# Mutations in a nanobody against a bacterial S9 peptidase

The target was a bacterial peptidase S9 prolyl oligopeptidase catalytic domain-containing protein.

Target sequence: MAAVDHVVAAGYVDASRMGVTGGSYGGFMTNWIVGHTDRFAAAVTARSIANNMSSFGTSDIGWHFWDYEMGDADPYTDPEKYLRFSPIAHVRKVRTPLLILHAENDLRCPIEQGEQFFTALQYLRKPVRMIRYAKDSHELTRGGKPSNRVHHMASLMEWFDRYLRKAREQHAEAAK

Starting nanobody, numbered sequentially along the chain: EVQLVESGGGLVQAGGSLRLSCVASGIIFDESIMAWYRQPPGNERDWVATIFGSFTFYADSVKGRFTVSRDNAKNTLYLQMNSLEPEDTATYYCWDFMRAIWGQGTLVTVSS

Backbone model:
Amino acid sequence: MAAVDHVVAAGYVDASRMGVTGGSYGGFMTNWIVGHTDRFAAAVTARSIANNMSSFGTSDIGWHFWDYEMGDADPYTDPEKYLRFSPIAHVRKVRTPLLILHAENDLRCPIEQGEQFFTALQYLRKPVRMIRYAKDSHELTRGGKPSNRVHHMASLMEWFDRYLRKAREQHAEAAK
Amino acid sequence: EVQLVESGGGLVQAGGSLRLSCVASGIIFDESIMAWYRQPPGNERDWVATIFGSFTFYADSVKGRFTVSRDNAKNTLYLQMNSLEPEDTATYYCWDFMRAIWGQGTLVTVSS
């Protein structure tokens, strides 16, 4: 569906040198990236997917999206493929500080996706924070409550300010 | 050892077509985020296209004219370039996002 081709997916590319961020399937890609490389000092993932098996059954476009993404595979004939390409399967490799932003009423990327990734990272004592937005949906940044939209942007900015400043300070000290 | 080797560049008339190939070795190709970049003479590298899974993304300047694809069995990334314009003249590089590795580049020259 058009929602998974959302413009926010391109956000991961513009943060590739210092930090990485994305929403919806860009959030899925952000979650994947932090499980496969340590190139970034910080990451912010919004309204994301982390577990393809559960997303198939809980998202309002689940089977349509995953049929497109996984070809003809489905979770009942090829559960290994669904797990292998789930970011949560690689969570032990995550070292990048991750901020998870999610609206509680998100039916496209259900909040349990963010909760699964948060819980796994917290269990493994990885640097992670999750912020839940009450009474908003997948479209929070475009149609959500003004206070939630402002808080969402401010939290993203604060997270990057915190960890990108740390990275610059460490780089400057090494250069001495 | 990870290597990316581009091929398929050359001289083409405006309005023509070329297909570039990038053969990857030493990586798990279907798990990677792969991209094409180009460097016009005397300029910086510009992003052209990205592919991950079934999703493709394109710079506005090439949408509708270029198509990125891949053949996982051959560990090969493709860029099909149609309706070429002189402004498309550049050295084209493939890029493995996860490992931050570039290929050596292949030169495309579009004559008017």

All structures and outcomes reported here were computed, not measured.

1. The first design put asparagine in place of binder Phe55, a CDR2 residue that lay against target Tyr25, Phe65, Tyr68 and Glu69. With this mutation, the binder was predicted to outperform the starting nanobody, and it became the working design. Asn55 hydrogen-bonded to Tyr25 and Glu69, suggesting that a polar group suited their hydroxyl and carboxylate. The pose also shifted: binder Trp47 reached target His6, binder Trp95 met target Met18 and Phe40, and binder Asp30 and Glu31 lost their salt bridges to target Arg84.

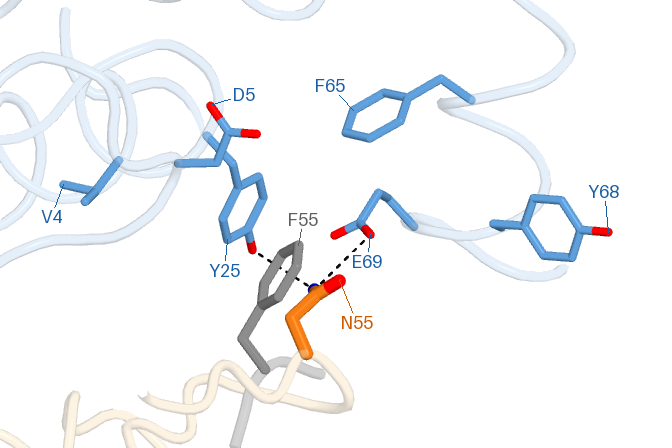
Asparagine (orange) in place of binder Phe55 (gray), with target residues including Tyr25, Phe65, Tyr68 and Glu69 in blue. Dashes in these pictures mark polar contacts in a single prediction; the description keeps to bonds found in a majority of the models.

2. Isoleucine took the place of binder Phe97 in CDR3, whose ring touched target Val7, Val8, Ala9, Val20 and Ile33. The prediction judged the mutation detrimental, and Phe97 stayed. Ile97 touched target Ile33 and Phe40 but not the valines or alanine, so it probably filled this hydrophobic patch less completely.

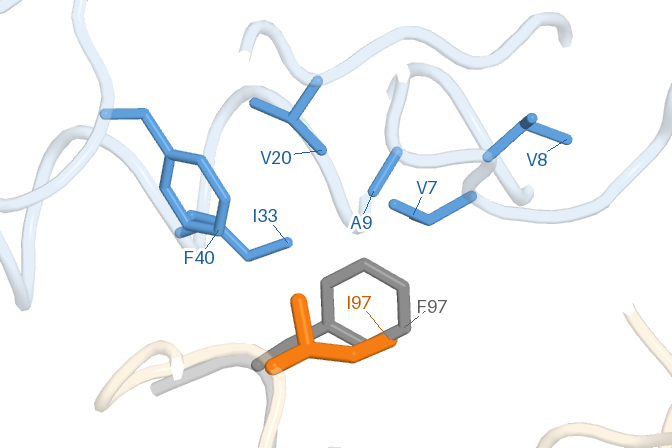
Isoleucine in place of binder Phe97, with target Val7, Val8, Ala9, Val20, Ile33 and Phe40.

3. Leucine was put in place of binder Ile33 in CDR1, which rested on Met29 and Ile33 of a target helix. The predicted affinity trailed that of the working design by a wide margin, and the mutation was dropped. No reliable pose emerged to explain the loss. Because these side chains are isomers, the position of the branch may have mattered.

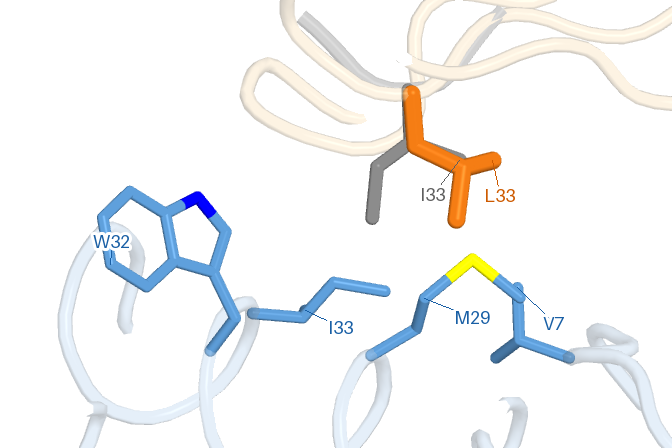
Leucine in place of binder Ile33, overlaid on the earlier pose, with target Val7, Met29, Trp32 and Ile33.

4. This design carried methionine in place of binder Phe97, which occupied the patch around target Val7, Ala9 and Val20. Its modelled effect was to reduce binding sharply relative to the working design, so Phe97 was retained. The complex could not be placed with confidence. A flexible chain may have been a poor substitute for a rigid ring, although both are hydrophobic.

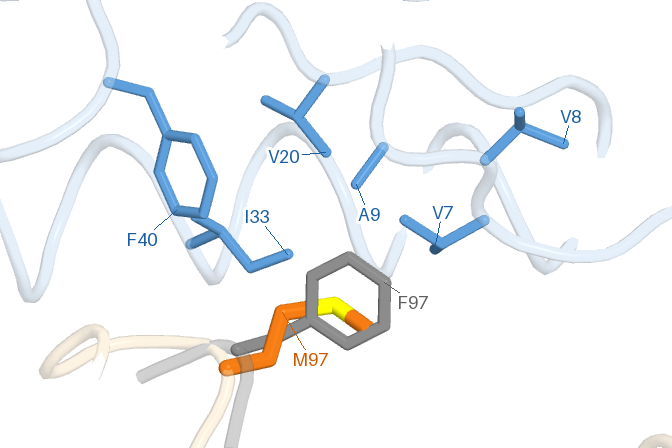
Methionine in place of binder Phe97, with target Val7, Val8, Ala9, Val20, Ile33 and Phe40.

5. Glutamine was tried in place of binder Ala100, a CDR3 residue in contact with target Arg39 and Phe40. Introducing it greatly decreased predicted affinity, and the working design kept alanine. The pose was too uncertain to assign contacts. A longer, polar side chain may have been hard to accommodate where a methyl group had sat.

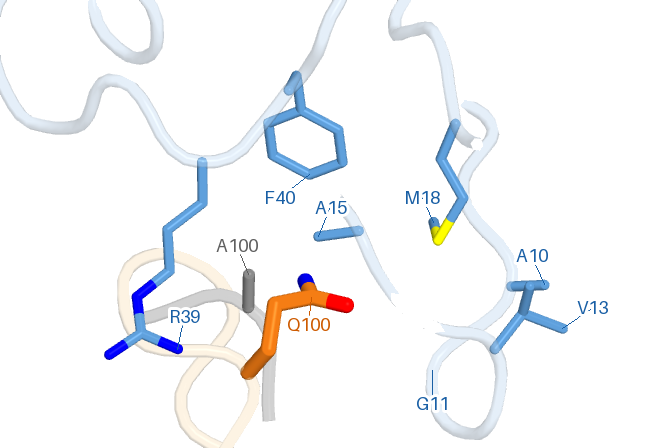
Glutamine in place of binder Ala100, with target residues including Ala15, Met18, Arg39 and Phe40.

6. Leucine went in place of binder Phe97, the neighbour of target Val7, Val8, Ala9, Val20 and Ile33. Once it was in the sequence, computed affinity was lower, and the working design stood. Leu97 touched target Ile33 and Phe40 and made a backbone hydrogen bond to Arg39. Binder Trp95 left target Met18 and Phe40, and binder Trp102 lost its hydrogen bond to the backbone of target Val13, suggesting that the phenyl ring also helped seat nearby residues.

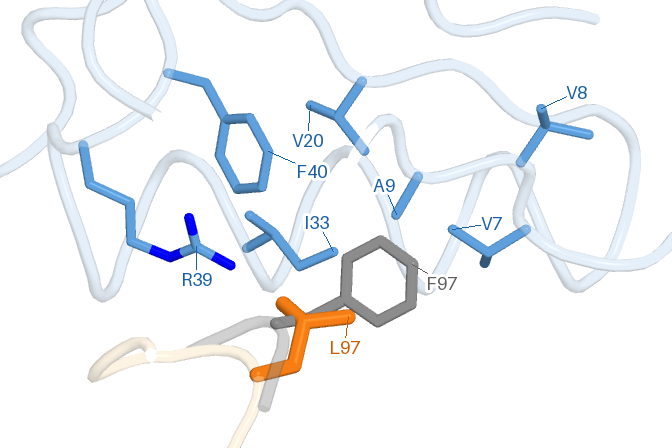
Leucine in place of binder Phe97, with target residues including Val7, Ile33, Arg39 and Phe40.

7. Valine was put in place of binder Phe97, whose ring spanned target Val7, Val20 and Ile33. With valine there, the binder was predicted to underperform the working design severely, and the mutation was discarded. No dependable pose was obtained. Valine was probably too short to cover the patch, consistent with the milder losses for isoleucine and leucine.

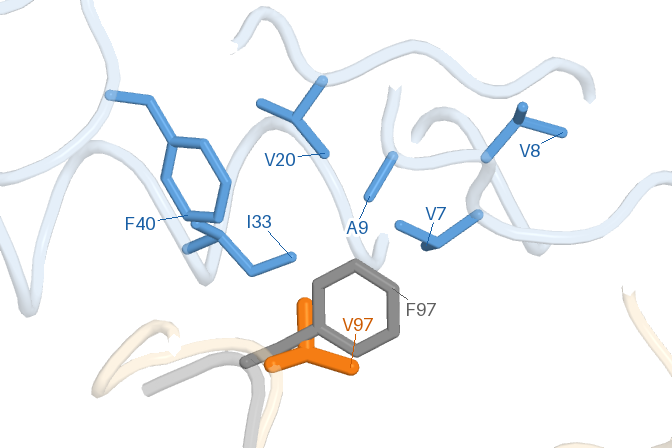
Valine in place of binder Phe97, with target Val7, Val8, Ala9, Val20, Ile33 and Phe40.

8. The next design had leucine in place of binder Phe52 in CDR2, which lay along target Tyr25, Phe28, Met29 and Trp32. The computed verdict was unfavorable, and Phe52 remained. Leu52 reached only Met29, while binder Met98 lost contact with target Ile33. This largely aromatic helical face appeared to prefer a broad ring.

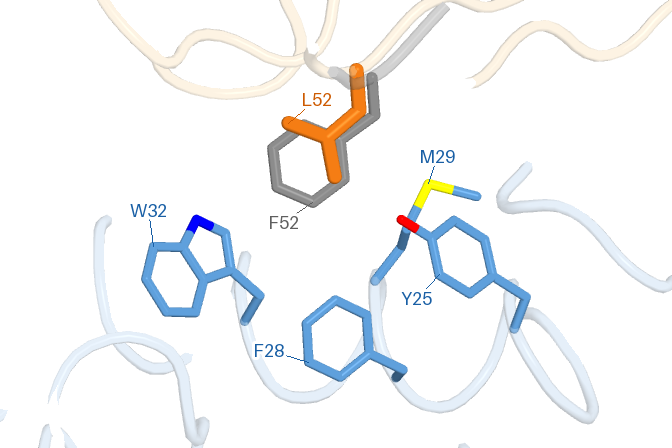
Leucine in place of binder Phe52, with target Tyr25, Phe28, Met29 and Trp32.

9. Serine took the place of binder Asn55, which hydrogen-bonded to target Tyr25 and Glu69. The predicted affinity roughly equalled that of the working design, which kept asparagine. Ser55 preserved those bonds and the packing against Tyr25, and binder Glu31 gained contact with target Phe85. A small hydroxyl side chain seemed to serve as well as the amide.

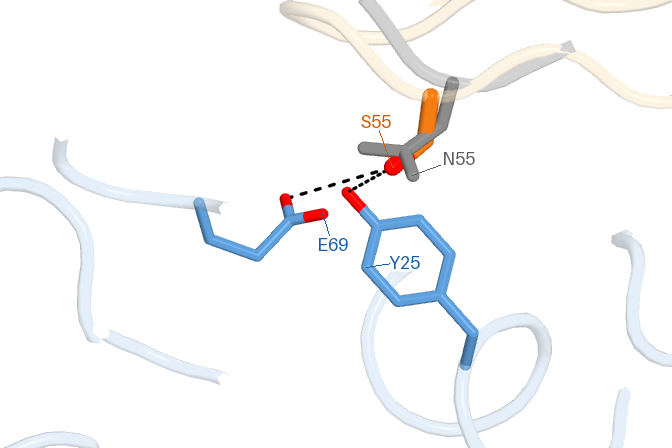
Serine in place of binder Asn55, with target Tyr25 and Glu69.

10. Leucine was tried in place of binder Ala100, which sat against target Arg39 and Phe40. Relative to the working design, the mutation reduced modelled binding and was not kept. Leu100 held those contacts and added target Ala15. However, binder Trp95 parted from target Phe40, binder Phe97 from target Val20, and binder Trp102 from the backbone of target Val13. Extra bulk probably displaced its neighbours, which would also fit the glutamine result.

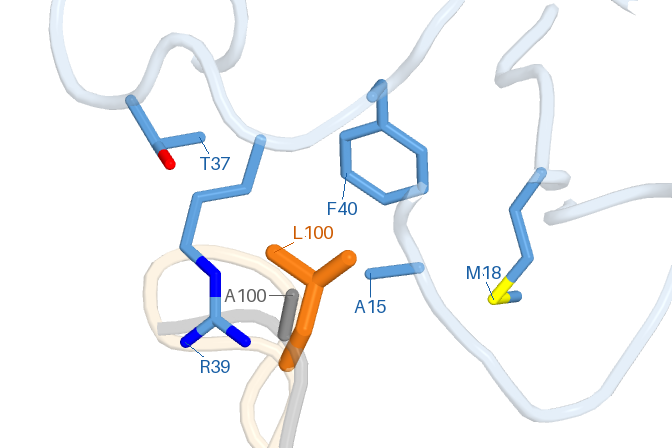
Leucine in place of binder Ala100, with target Ala15, Met18, Thr37, Arg39 and Phe40.

11. Glutamine went in place of binder Glu31, a CDR1 residue that only grazed target Trp32. Introducing it left predicted affinity essentially unchanged, and Glu31 stayed. Gln31 made similarly marginal contact, while binder Trp95 gained target Ala9. Removing the charge probably cost little because Glu31 formed no salt bridge in this pose.

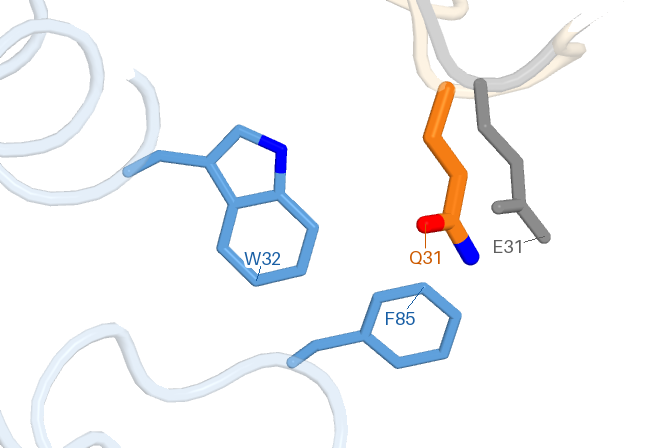
Glutamine in place of binder Glu31, with target Trp32 and Phe85.

12. This design carried tryptophan in place of binder Phe97, which nestled among target Val7, Val8, Ala9, Val20 and Ile33. Once tryptophan was present, expected affinity was far lower, and the working design was retained. The model gave no trustworthy pose. The indole may have been too large, implying that aromatic character alone was insufficient.

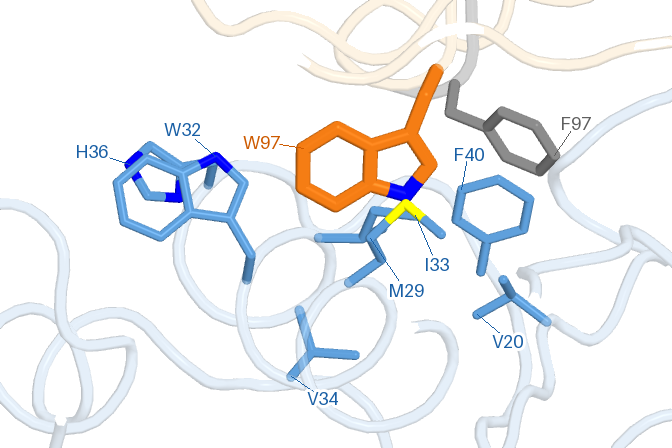
Tryptophan in place of binder Phe97, overlaid on the earlier pose, with target residues including Val20, Ile33 and Phe40.

13. Phenylalanine was put in place of binder Met98 in CDR3, which touched target Trp32, Ile33 and His36 and made a backbone hydrogen bond to Thr37. With this mutation, the binder was predicted to fall far short of the working design, so Met98 was kept. Its new contacts could not be reliably modelled. A rigid ring may have been unable to follow the helix surface as methionine did.

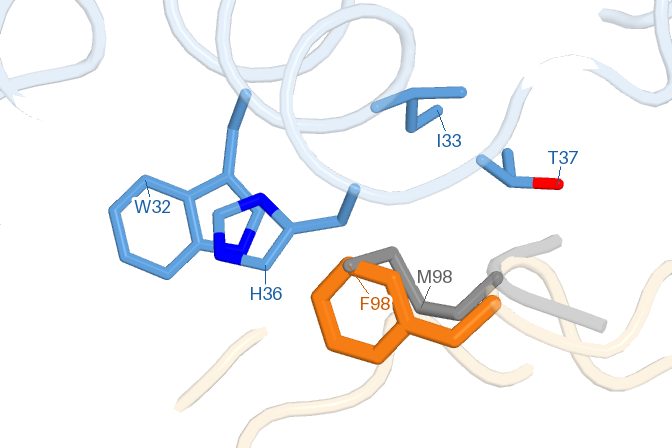
Phenylalanine in place of binder Met98, overlaid on the earlier pose, with target Trp32, Ile33, His36 and Thr37.

14. Isoleucine took the place of binder Gly53 in CDR2, which had no consistent contact with the target. The prediction judged it beneficial, and it joined Asn55 in the working design. Ile53 packed against target Phe28, Glu69 and Phe85, probably filling a vacant, largely hydrophobic space. Binder Asp30 and Glu31 regained their salt bridges to target Arg84, and Glu31 also touched Phe85. These gains apparently outweighed losing the Asn55 hydrogen bonds and the contact of binder Trp95 with target Met18.

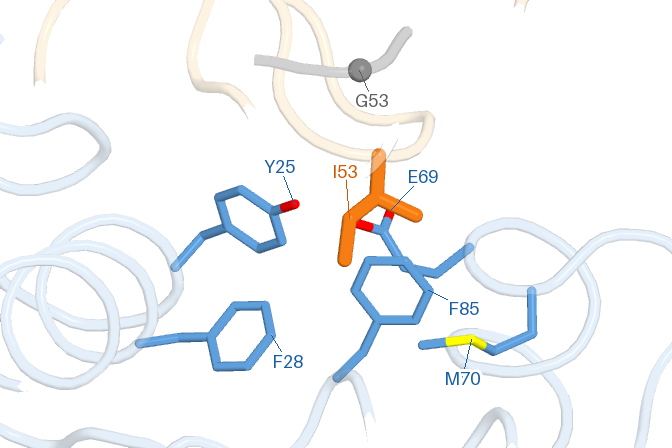
Isoleucine in place of binder Gly53, with target Tyr25, Phe28, Glu69, Met70 and Phe85.

15. Arginine went in place of binder Ser54 in CDR2, which touched target Tyr68 and Glu69 and formed hydrogen bonds to them involving backbone atoms. The predicted affinity exceeded that of the working design, and the mutation was adopted. Arg54 kept the packing and the backbone bond to Tyr68 but not the bond to Glu69, while binder Ile53 gained target Met70. A positive charge near Glu69 may have helped, but no salt bridge appeared, so the contacts did not fully explain the gain.

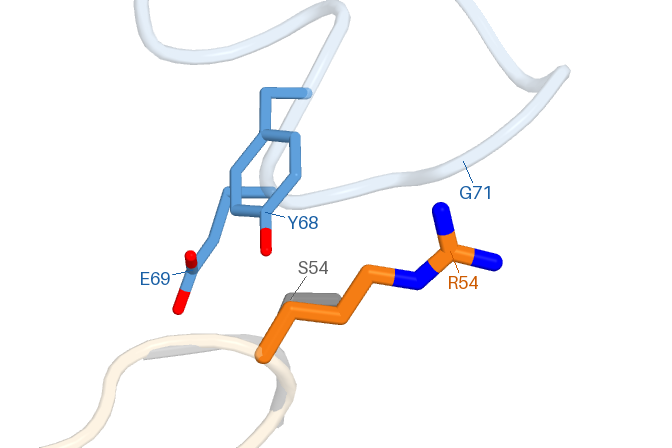
Arginine in place of binder Ser54, with target Tyr68, Glu69 and Gly71.

The best design combined Ile53, Arg54 and Asn55. It was predicted to bind far better than the starting nanobody, with a confidently modelled interface.

Final sequence: EVQLVESGGGLVQAGGSLRLSCVASGIIFDESIMAWYRQPPGNERDWVATIFIRNTFYADSVKGRFTVSRDNAKNTLYLQMNSLEPEDTATYYCWDFMRAIWGQGTLVTVSS

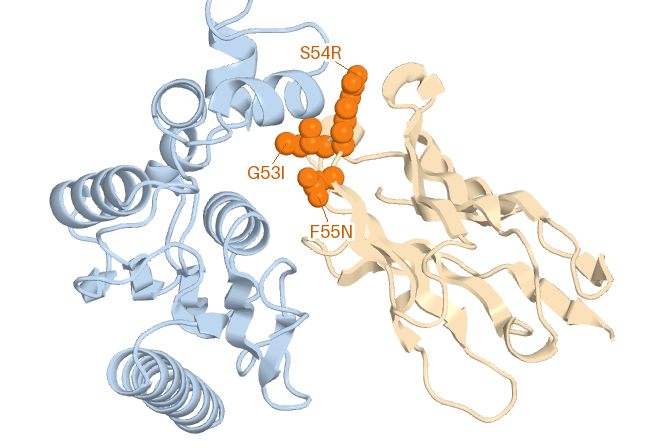
The whole final complex, with the target pale blue, the binder pale orange and the side chains that differ from the start as orange spheres.

Overall, the predictions favored closely fitted hydrophobic side chains. In CDR3, these were Phe97 on the patch around target Val7, Ala9, Ile33 and Phe40, flexible Met98 against target Trp32 and His36, and small Ala100 beside target Arg39. Binder Ile33 and aromatic Phe52 covered the helical face around target Met29. Elsewhere in CDR2, the predictions favored hydrophobic Ile53 against target Phe28, Met70 and Phe85, arginine at 54 beside target Tyr68 and Glu69, and a small polar residue at 55. Binder Asp30 and Glu31 paired with target Arg84, although glutamine was tolerated at 31 when that pairing was absent. The binder changes disfavored by the predictions were aliphatic residues, methionine or tryptophan at 97, leucine at 33 or 52, phenylalanine at 98, and added bulk at 100.